# Designing a nanobody against PTS lactose transporter subunit IIB

The target is PTS lactose transporter subunit IIB from Youngiibacter; the sequence shown may be a single domain of it.

Target sequence: MIRIVLLCGGGMSTSILMKRMQAEADKRGLEAEISAFGEGHLPKVIPYADVILLGPQIRFSFRRISEECTKCGIPSAMIPHSDYGLMDGKKVLALAERLMEEGKST

Starting nanobody, numbered straight through from its first residue: QVQLQESGGGLVQAGGSLRLSCAASGNIDSDYVMGWYRQAPGKEREFVAGIYESSTRYADSVKGRFTISRDNAKNTVYLQMNSLKPEDTAVYYCAAFRLFIGMDYWGQGTQVTVSS

Predicted complex (target, then binder):
Amino acid sequence: MIRIVLLCGGGMSTSILMKRMQAEADKRGLEAEISAFGEGHLPKVIPYADVILLGPQIRFSFRRISEECTKCGIPSAMIPHSDYGLMDGKKVLALAERLMEEGKST
Amino acid sequence: QVQLQESGGGLVQAGGSLRLSCAASGNIDSDYVMGWYRQAPGKEREFVAGIYESSTRYADSVKGRFTISRDNAKNTVYLQMNSLKPEDTAVYYCAAFRLFIGMDYWGQGTQVTVSS
């Protein structure tokens, strides 16, 4: 079970992205739990999340959030604007997987 | 509805140990994320340790020195703090979060002071 948390501003694009990510995970037989929270909920997702992805709407919070995640050993990254805008669940899921692999090397 | 009561704070010399307790009123089950956070004067509240189901997480600054645990029979979460340093001085807060229902509970805080 991989716990993927999206920190976003919310809205329909996030919901569609999550559905597409889950569909790709299911297709591949990957056990994934995909959820979204506003950035103010960072404290409660830290003990839960295996990887945290940030939506472009909170770009200006990325440095602060990324530093907090690093302090807790949680891989994090911005979702590329194009992948979020196209709601590319396959590419965003692949980003989460790459971060998990890279985080294990440390 | 959950209410949290911290205890076990105090003054201790560097290198010493303290055990914090967080007693919950009402049932805290495995669906709650339980955690310890701290706030030093003039700083933002920061994560210390958390527990969700069988998984634990620690801030890098406390890893190897602090241990979070849960006693479901006593409805209590603990933070064992060993090898304490002056930089661990802060008010320590217990929190209980139910991730998907939006119920967030915080304790009142307990002061931990580590003297050199």
């Amino acid at each position: 079970m991989i716990r993927i948390v999206l920190l976003c501003g919310g809205g329909m694009s996030t919901s569609i992205l999550m559905k597409r990510m889950q569909a790709e995970a299911d297709k591949r037989g990957l056990e994934a739990e995909i959820s979204a929270f506003g950035e103010g909920h960072l404290p409660k997702v830290i003990p839960y999340a295996d990887v945290i992805l940030l939506g472009p709407q909170i770009r200006f919070s990325f440095r602060r959030i990324s530093e907090e995640c690093t302090k807790c050993g949680i891989p994090s990254a911005m979702i590329p604007h194009s992948d979020y805008g196209l709601m590319d669940g396959k590419k965003v899921l692949a980003l989460a997987e790459r971060l998990m692999e890279e985080g294990k090397s440390t | 509805q959950v209410q949290l009561q911290e205890s076990g704070g105090g003054l201790v010399q560097a290198g010493g140990s303290l055990r914090l307790s967080c007693a919950a009123s009402g049932n805290i089950d495995s669906d709650y994320v339980m955690g310890w956070y701290r706030q030093a004067p003039g700083k933002e509240r920061e994560f210390v340790a958390g527990i969700y189901e069988s998984s634990t997480r620690y801030a890098d600054s406390v890893k190897g020195r602090f241990t979070i645990s849960r006693d479901n029979a006593k409805n209590t979460v603990y933070l064992q703090m060993n090898s304490l340093k002056p930089e661990d001085t802060a008010v320590y807060y217990c929190a209980a979060f139910r991730l998907f229902i939006g119920m967030d509970y915080w304790g009142q805080g307990t002061q931990v002071t580590v003297s050199s």

The structures and binding effects described here are all computed by models, and none of them is an experimental finding.

## Arginine 57 to proline, phenylalanine 97 to valine, phenylalanine 100 to methionine

Arg57 sits in the binder's CDR2. Its side chain hydrogen-bonds to the backbone of target Ile46 and Ala49 and packs against target Ile46 and Ile74. In CDR3, Phe97 lies against target Lys44, and Phe100 rests on target Ser35 and Phe37. The edits bring in a rigid proline, a smaller valine and a flexible methionine.

The triple variant is predicted to associate with the target far less readily than the parent sequence, which is kept. The model finds no placement it trusts, so there are no new contacts to read. Proline cannot replace arginine's side-chain hydrogen bonds, which may contribute, but the three edits cannot be separated.

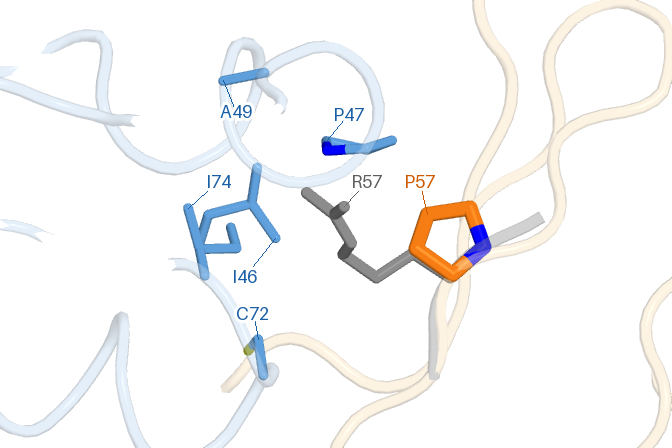
Close-up of arginine 57 to proline, laid onto the earlier design's pose, with the old side chain in gray, the new one in orange and target residues Ile46, Pro47, Ala49, Cys72 and Ile74 in blue. Here and below, any dashes link polar atoms that lie close in one sampled model; the text goes by what most predictions agree on, which may be fewer bonds.

## Valine 33 to threonine, arginine 57 to tyrosine, arginine 98 to lysine

Val33, in CDR1, packs against target Pro47. Arg57 has the hydrogen bonds and packing just described. Arg98, in CDR3, only grazes target Lys44. Threonine is about valine's size but more polar, tyrosine trades a charge for an aromatic ring, and lysine keeps the positive charge.

Swapping in all three is predicted to leave the binder much weaker, so the parent sequence stands. Again the modelled complex is too uncertain to interpret. Tyrosine lacks arginine's charged, multiply hydrogen-bonding end group, a plausible part of the loss, though no single edit can be blamed.

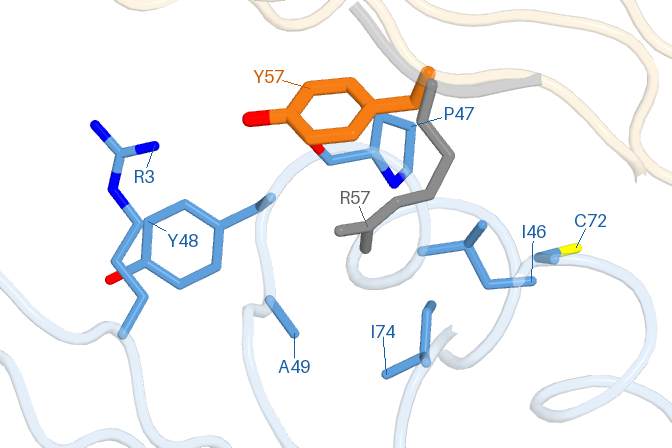
Close-up of arginine 57 to tyrosine, laid onto the earlier design's pose, beside target residues Arg3, Ile46, Pro47, Tyr48, Ala49, Cys72 and Ile74.

## Glycine 50 to alanine

Gly50 is a CDR2 residue with no side chain, and it comes only lightly near target Pro47. Alanine adds a single methyl group, the smallest possible increase in side-chain size.

In the computational screen, this edit is predicted to weaken binding greatly, and it is not carried forward. The model no longer gives a dependable pose. One inference is that there is little spare room at this position, although the light contact with Pro47 does not prove it.

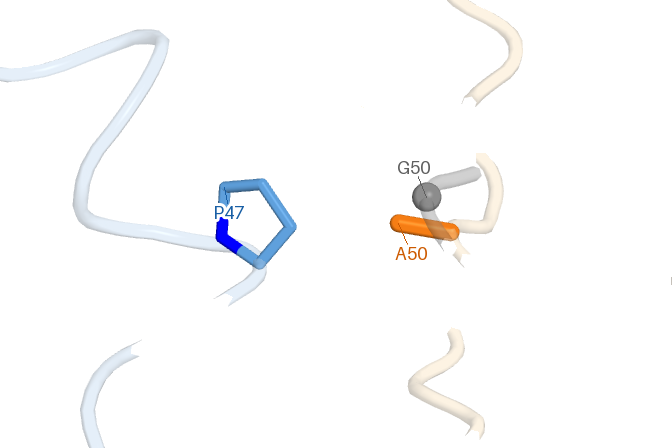
Close-up of glycine 50 to alanine, with target residue Pro47.

## Alanine 59 to glutamine

Ala59 lies at the end of CDR2, where its short side chain just brushes target Lys71. Glutamine is longer and polar but uncharged.

Think of this edit as a large predicted upgrade to binding; the variant becomes the parent sequence. Gln59 now packs along Lys71. A plausible reason is reach: the longer side chain covers more of the lysine, and its polar end sits comfortably near a charged neighbor.

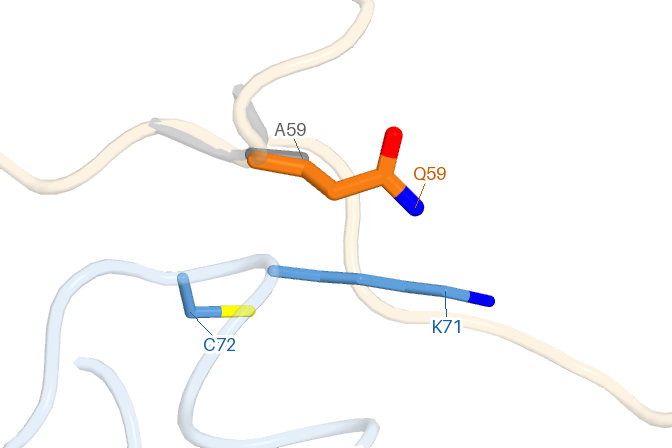
Close-up of alanine 59 to glutamine, with target residues Lys71 and Cys72.

## Glutamate 53 to arginine

Glu53, in CDR2, forms a salt bridge with target Arg3. Arginine reverses the charge, placing positive next to positive.

The variant is predicted to associate with the target about as readily as the parent sequence, which is retained. The salt bridge is gone, and Arg53 lies close to a like charge on Arg3. Since the prediction hardly moves, the salt bridge probably contributes little overall.

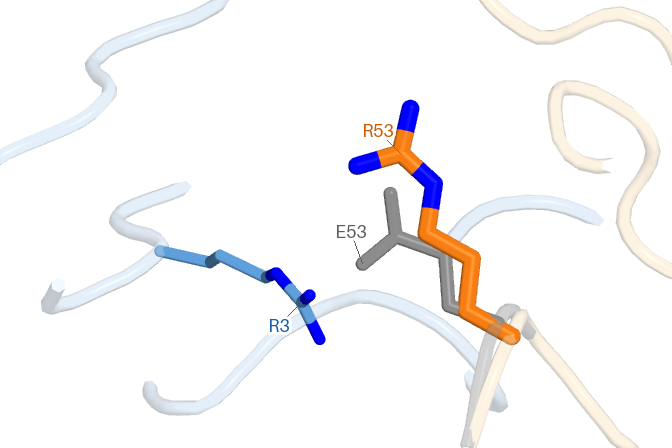
Close-up of glutamate 53 to arginine, with target residue Arg3.

## Aspartate 29 to glycine

Asp29 is in CDR1 and has no steady contact with the target. Glycine removes both its side chain and its negative charge.

Swapping in glycine is predicted to leave a stronger binder, and the edit is carried forward. Gly29 touches nothing on the target either. The change appears elsewhere: the Arg57 side chain gains a hydrogen bond to the backbone of target Gly73. That may account for some of the gain, but the contacts do not show how position 29 would cause it.

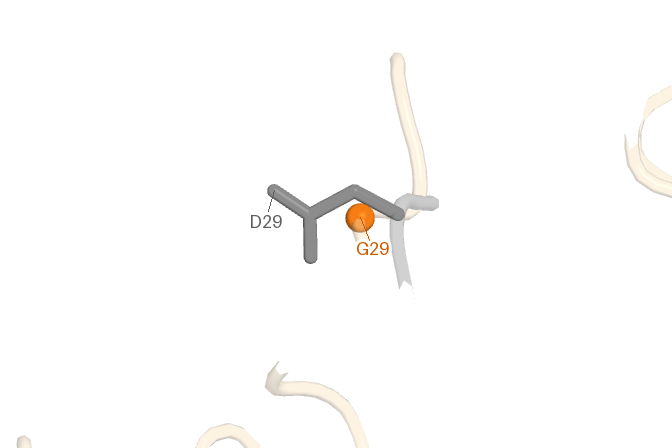
Close-up of aspartate 29 to glycine, where no target residue is close enough to be drawn.

## Glutamine 59 to alanine

This edit restores the starting residue at position 59, now in the background of glycine 29. In the parent sequence, Gln59 packs on target Lys71.

In the computational screen, the edit is predicted to weaken binding, so glutamine stays. Ala59 makes only slight contact with Lys71 and Cys72. The likely reason is the lost reach, in agreement with the earlier exchange in the opposite direction.

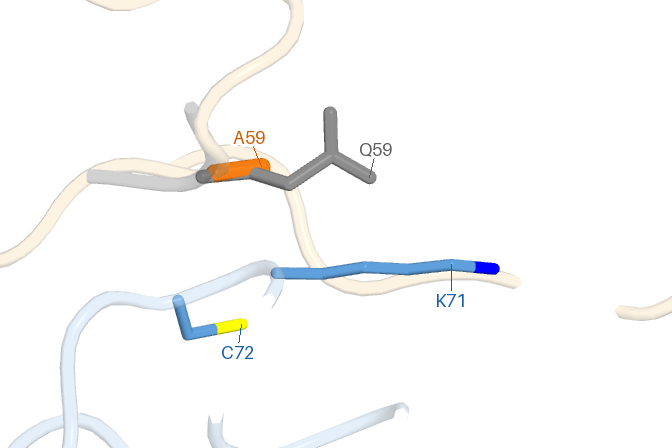
Close-up of glutamine 59 to alanine, with target residues Lys71 and Cys72.

## Arginine 57 to lysine, tyrosine 58 to arginine, aspartate 104 to leucine

In the parent sequence, the Arg57 side chain hydrogen-bonds to the backbone of target Ile46, Ala49, Cys72 and Gly73, and packs on Ile46, Cys72 and Ile74. Tyr58 only skims target Lys71 and Cys72. Asp104, in CDR3, packs on target Lys44 and forms a salt bridge with it. Lysine preserves the charge at 57, while leucine removes it at 104.

Think of this set as a large predicted downgrade to binding; the parent sequence is unchanged. Lys57 keeps just one of the four backbone hydrogen bonds, to Ala49, while packing on Ile46, Pro47 and Ile74. Arg58 touches as little as tyrosine did, and Leu104 still packs on Lys44 but has no salt bridge. Elsewhere, Tyr52, Ser55 and Phe97 pick up contacts, while Gln59 loses its packing on Lys71 and Leu99 its packing on Lys44 and Val45. The lost polar contacts probably outweigh the gains, but the edits cannot be ranked.

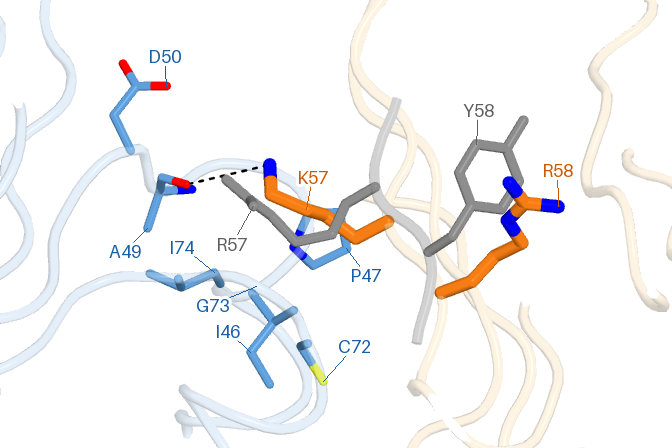
Close-up of arginine 57 to lysine and tyrosine 58 to arginine, with target residues Ile46, Pro47, Ala49, Asp50, Cys72, Gly73 and Ile74.

## Isoleucine 101 to threonine

Ile101 is a CDR3 residue with no steady target contact. Threonine is smaller and more polar.

The variant is predicted to associate far less readily than the parent sequence, which is kept. Thr101 still touches nothing on the target, but Arg57 loses its hydrogen bonds to Cys72 and Gly73, and Leu99 no longer packs on target Val45. The greasy isoleucine may help support the binder's own loop; the contacts alone do not settle it.

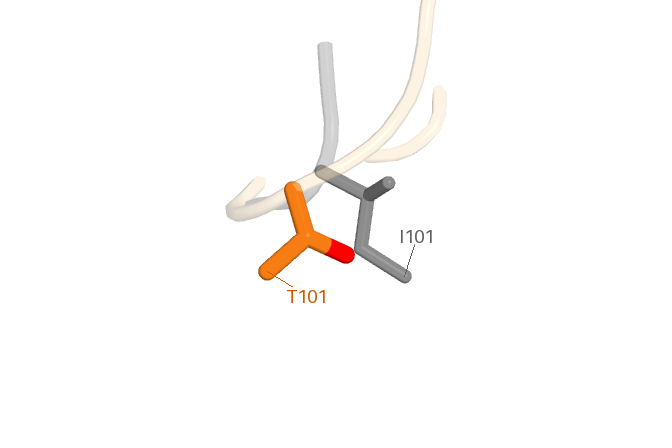
Close-up of isoleucine 101 to threonine, where no target residue is close enough to be drawn.

## Methionine 34 to leucine, glutamate 53 to arginine, arginine 98 to leucine

Met34, in CDR1, lightly touches target Pro47. Glu53 has its salt bridge with target Arg3, and Arg98 has no steady contact in the parent sequence. The set swaps one greasy residue for another, reverses a charge and removes a charge.

Swapping in all three is predicted to leave a stronger binder, and the variant becomes the parent sequence. Yet the contacts barely improve: Leu34 still only touches Pro47, Arg53 lies loosely near Arg3, and Leu98 reaches nothing. The contacts therefore do not explain the gain. The charge reversal at 53 was about neutral alone in an earlier background, so the benefit may lie with the other two edits or with the combination.

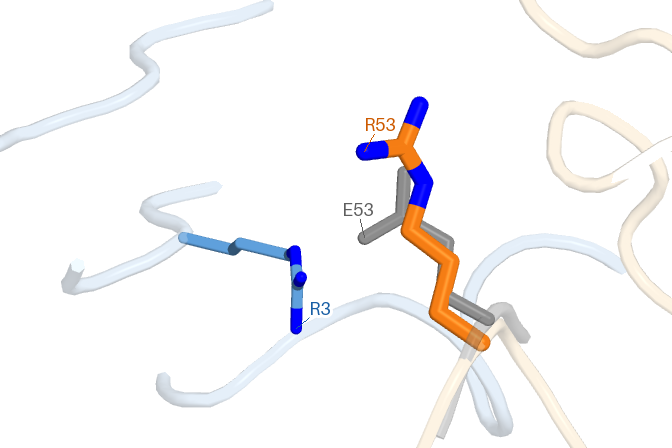
Close-up of glutamate 53 to arginine, with target residue Arg3.

## Arginine 57 to valine

Arg57 still combines four side-chain hydrogen bonds to the target's backbone with packing on Ile46, Cys72 and Ile74. Valine can offer only greasy contact.

In the computational screen, this edit is predicted to weaken binding, and arginine is kept. Val57 does pack on Ile46, Pro47, Cys72 and Ile74, but all four hydrogen bonds vanish, and Gln59 loses its packing on Lys71. Greasy contact alone seems not to make up for the lost polar contacts.

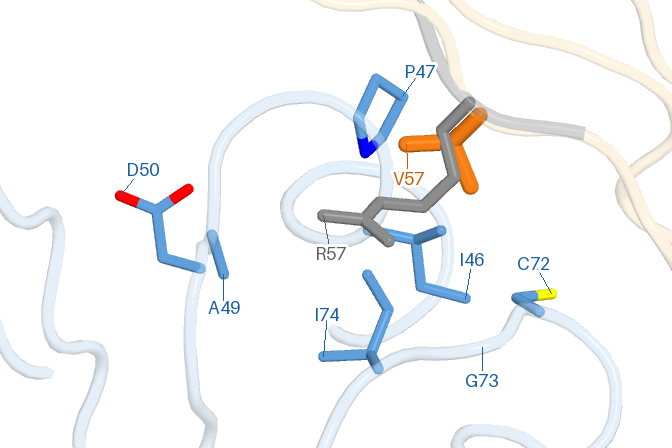
Close-up of arginine 57 to valine, with target residues Ile46, Pro47, Ala49, Asp50, Cys72, Gly73 and Ile74.

## Phenylalanine 97 to aspartate

Phe97 lays its aromatic ring against target Lys44. Aspartate is small and negatively charged, opposite to the lysine.

Think of this edit as a large predicted downgrade to binding; the parent sequence stands. Asp97 does form a salt bridge with Lys44 and packs on it. The likely cost is the broad aromatic surface, which the new charge pair does not appear to repay.

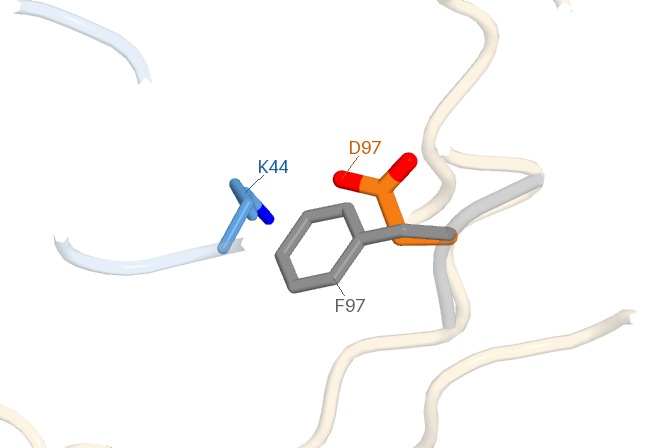
Close-up of phenylalanine 97 to aspartate, with target residue Lys44.

## Tyrosine 52 to phenylalanine

Tyr52, in CDR2, packs on target Arg3 and Tyr48. Phenylalanine keeps the ring and drops the hydroxyl.

The variant is predicted to associate about as readily as the parent sequence, which is retained. Phe52 packs on the same two residues, while binder Arg53 moves near the like charge of Arg3. The ring probably matters here more than the hydroxyl.

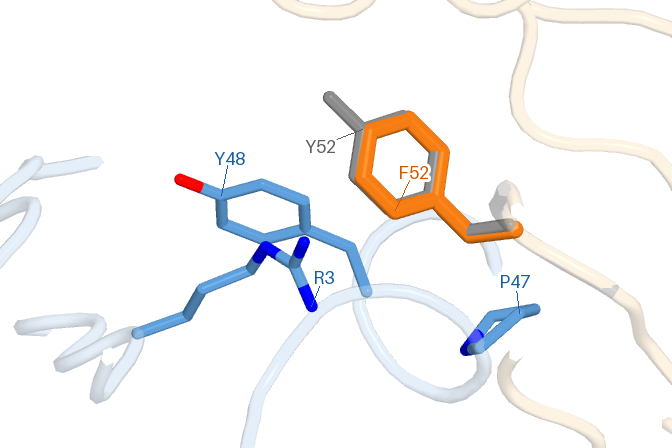
Close-up of tyrosine 52 to phenylalanine, with target residues Arg3, Pro47 and Tyr48.

## Glycine 50 to asparagine, phenylalanine 100 to tyrosine, aspartate 104 to alanine

Gly50 passes close to target Pro47, Phe100 packs on target Ser35, Phe37 and Tyr48, and Asp104 holds its salt bridge with target Lys44. The edits add a polar side chain, add a hydroxyl and remove a charge.

Swapping in all three is predicted to leave a much weaker binder, so none is carried forward. The model cannot place the complex reliably. Added bulk at 50 and the missing charge at 104 are both reasonable suspects, and nothing here separates them.

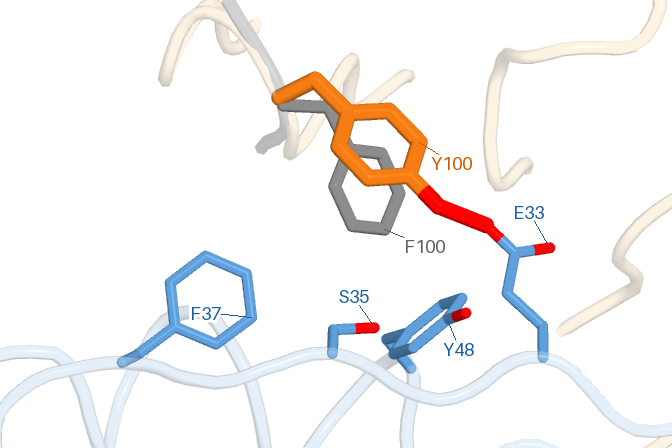
Close-up of phenylalanine 100 to tyrosine, with target residues Glu33, Ser35, Phe37 and Tyr48.

## Tyrosine 52 to isoleucine

Tyr52 again starts out packed on target Arg3 and Tyr48. Isoleucine is greasy but has no ring.

In the computational screen, this edit is predicted to weaken binding greatly, and tyrosine stays. Ile52 has only faint contact with Arg3, Pro47 and Tyr48. Arg57 gains a salt bridge with target Asp50 but loses its hydrogen bonds to Cys72 and Gly73, and Leu99 leaves Val45. With phenylalanine tolerated, the flat aromatic ring looks like the feature that counts.

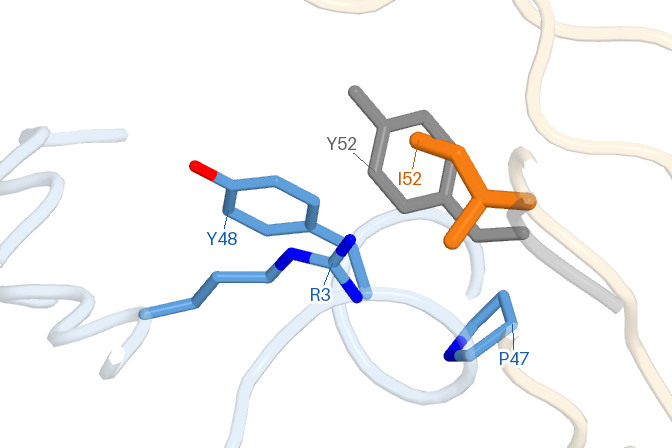
Close-up of tyrosine 52 to isoleucine, with target residues Arg3, Pro47 and Tyr48.

## Glycine 50 to arginine, phenylalanine 97 to leucine, aspartate 104 to serine

The contacts at stake are Gly50's light approach to target Pro47, Phe97's packing on Lys44, and Asp104's salt bridge with that same lysine. The edits introduce a long charged side chain, a non-aromatic one and a small neutral one.

Think of this set as a large predicted downgrade to binding; the parent sequence is unchanged. No credible pose emerges. Arginine's size at 50 may be a problem, but the other two edits also disturb the contact with Lys44, so the blame stays shared.

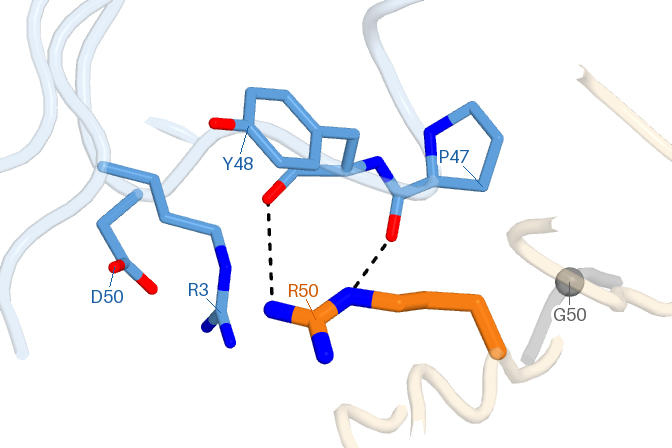
Close-up of glycine 50 to arginine, with target residues Arg3, Pro47, Tyr48 and Asp50.

## Glycine 50 to leucine

Here position 50 changes alone, from glycine to a bulky, greasy leucine facing target Pro47.

The variant is predicted to associate far less readily than the parent sequence, which is kept. The model loses confidence in the pose. Leucine might have been expected to suit a proline, so lack of space is the likelier explanation, as it was for alanine.

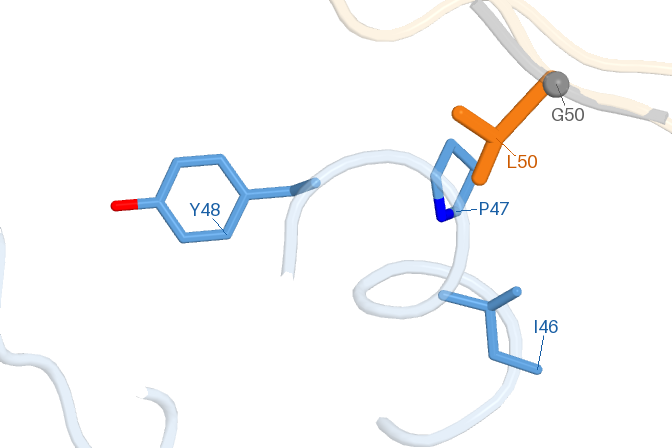
Close-up of glycine 50 to leucine, laid onto the earlier design's pose, with target residues Ile46, Pro47 and Tyr48.

## The resulting design

The best design carries glycine 29, leucine 34, arginine 53, glutamine 59 and leucine 98, and is predicted to bind far better than the starting nanobody.

Best design: QVQLQESGGGLVQAGGSLRLSCAASGNIGSDYVLGWYRQAPGKEREFVAGIYRSSTRYQDSVKGRFTISRDNAKNTVYLQMNSLKPEDTAVYYCAAFLLFIGMDYWGQGTQVTVSS

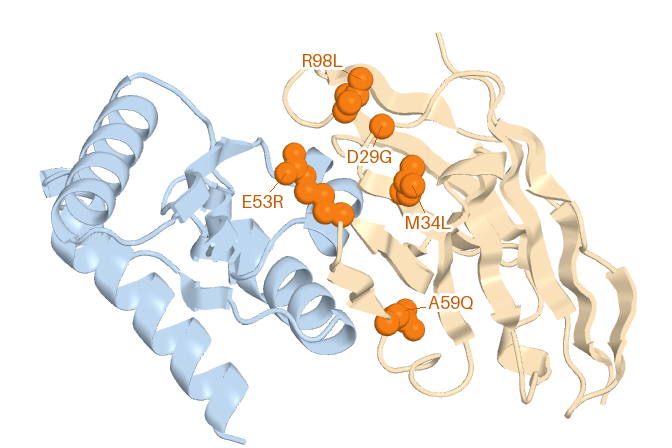
The whole complex of the best design, with the target in pale blue, the binder in pale orange and the side chains that differ from the start as orange spheres.

## What this target wants from a binder

The predictions favor a CDR2 that combines polar reach with an aromatic ring. Position 57 wants arginine, whose side chain hydrogen-bonds to the target's backbone around Ile46, Ala49, Cys72 and Gly73 while packing on nearby greasy residues. Valine alone is predicted to be worse, and proline, tyrosine and lysine all appear in losing combinations. Position 59 favors a long, polar glutamine over alanine beside Lys71. Position 52 needs an aromatic ring against Arg3 and Tyr48, with or without a hydroxyl. Position 50 should stay glycine: alanine and leucine each fail alone in the predictions, and larger polar residues fail in company.

In CDR3, the predictions favor phenylalanine at 97 against Lys44, with aspartate a clear thing to avoid. Aspartate 104, which pairs with the same lysine, and phenylalanine 100, near Ser35, Phe37 and Tyr48, also look worth keeping, but they were changed only alongside other edits. Leu99, which packs among Phe37, Lys44, Val45 and Tyr48, was never changed, nor were the framework contacts from Tyr37, Phe47 and Asp60, so their importance is inferred from contacts alone.

Position 53 is forgiving, even of a reversed charge near Arg3. Finally, residues that do not touch the target still deserve care: glycine at 29 is predicted to help and threonine at 101 to hurt, for reasons the contacts only partly reveal.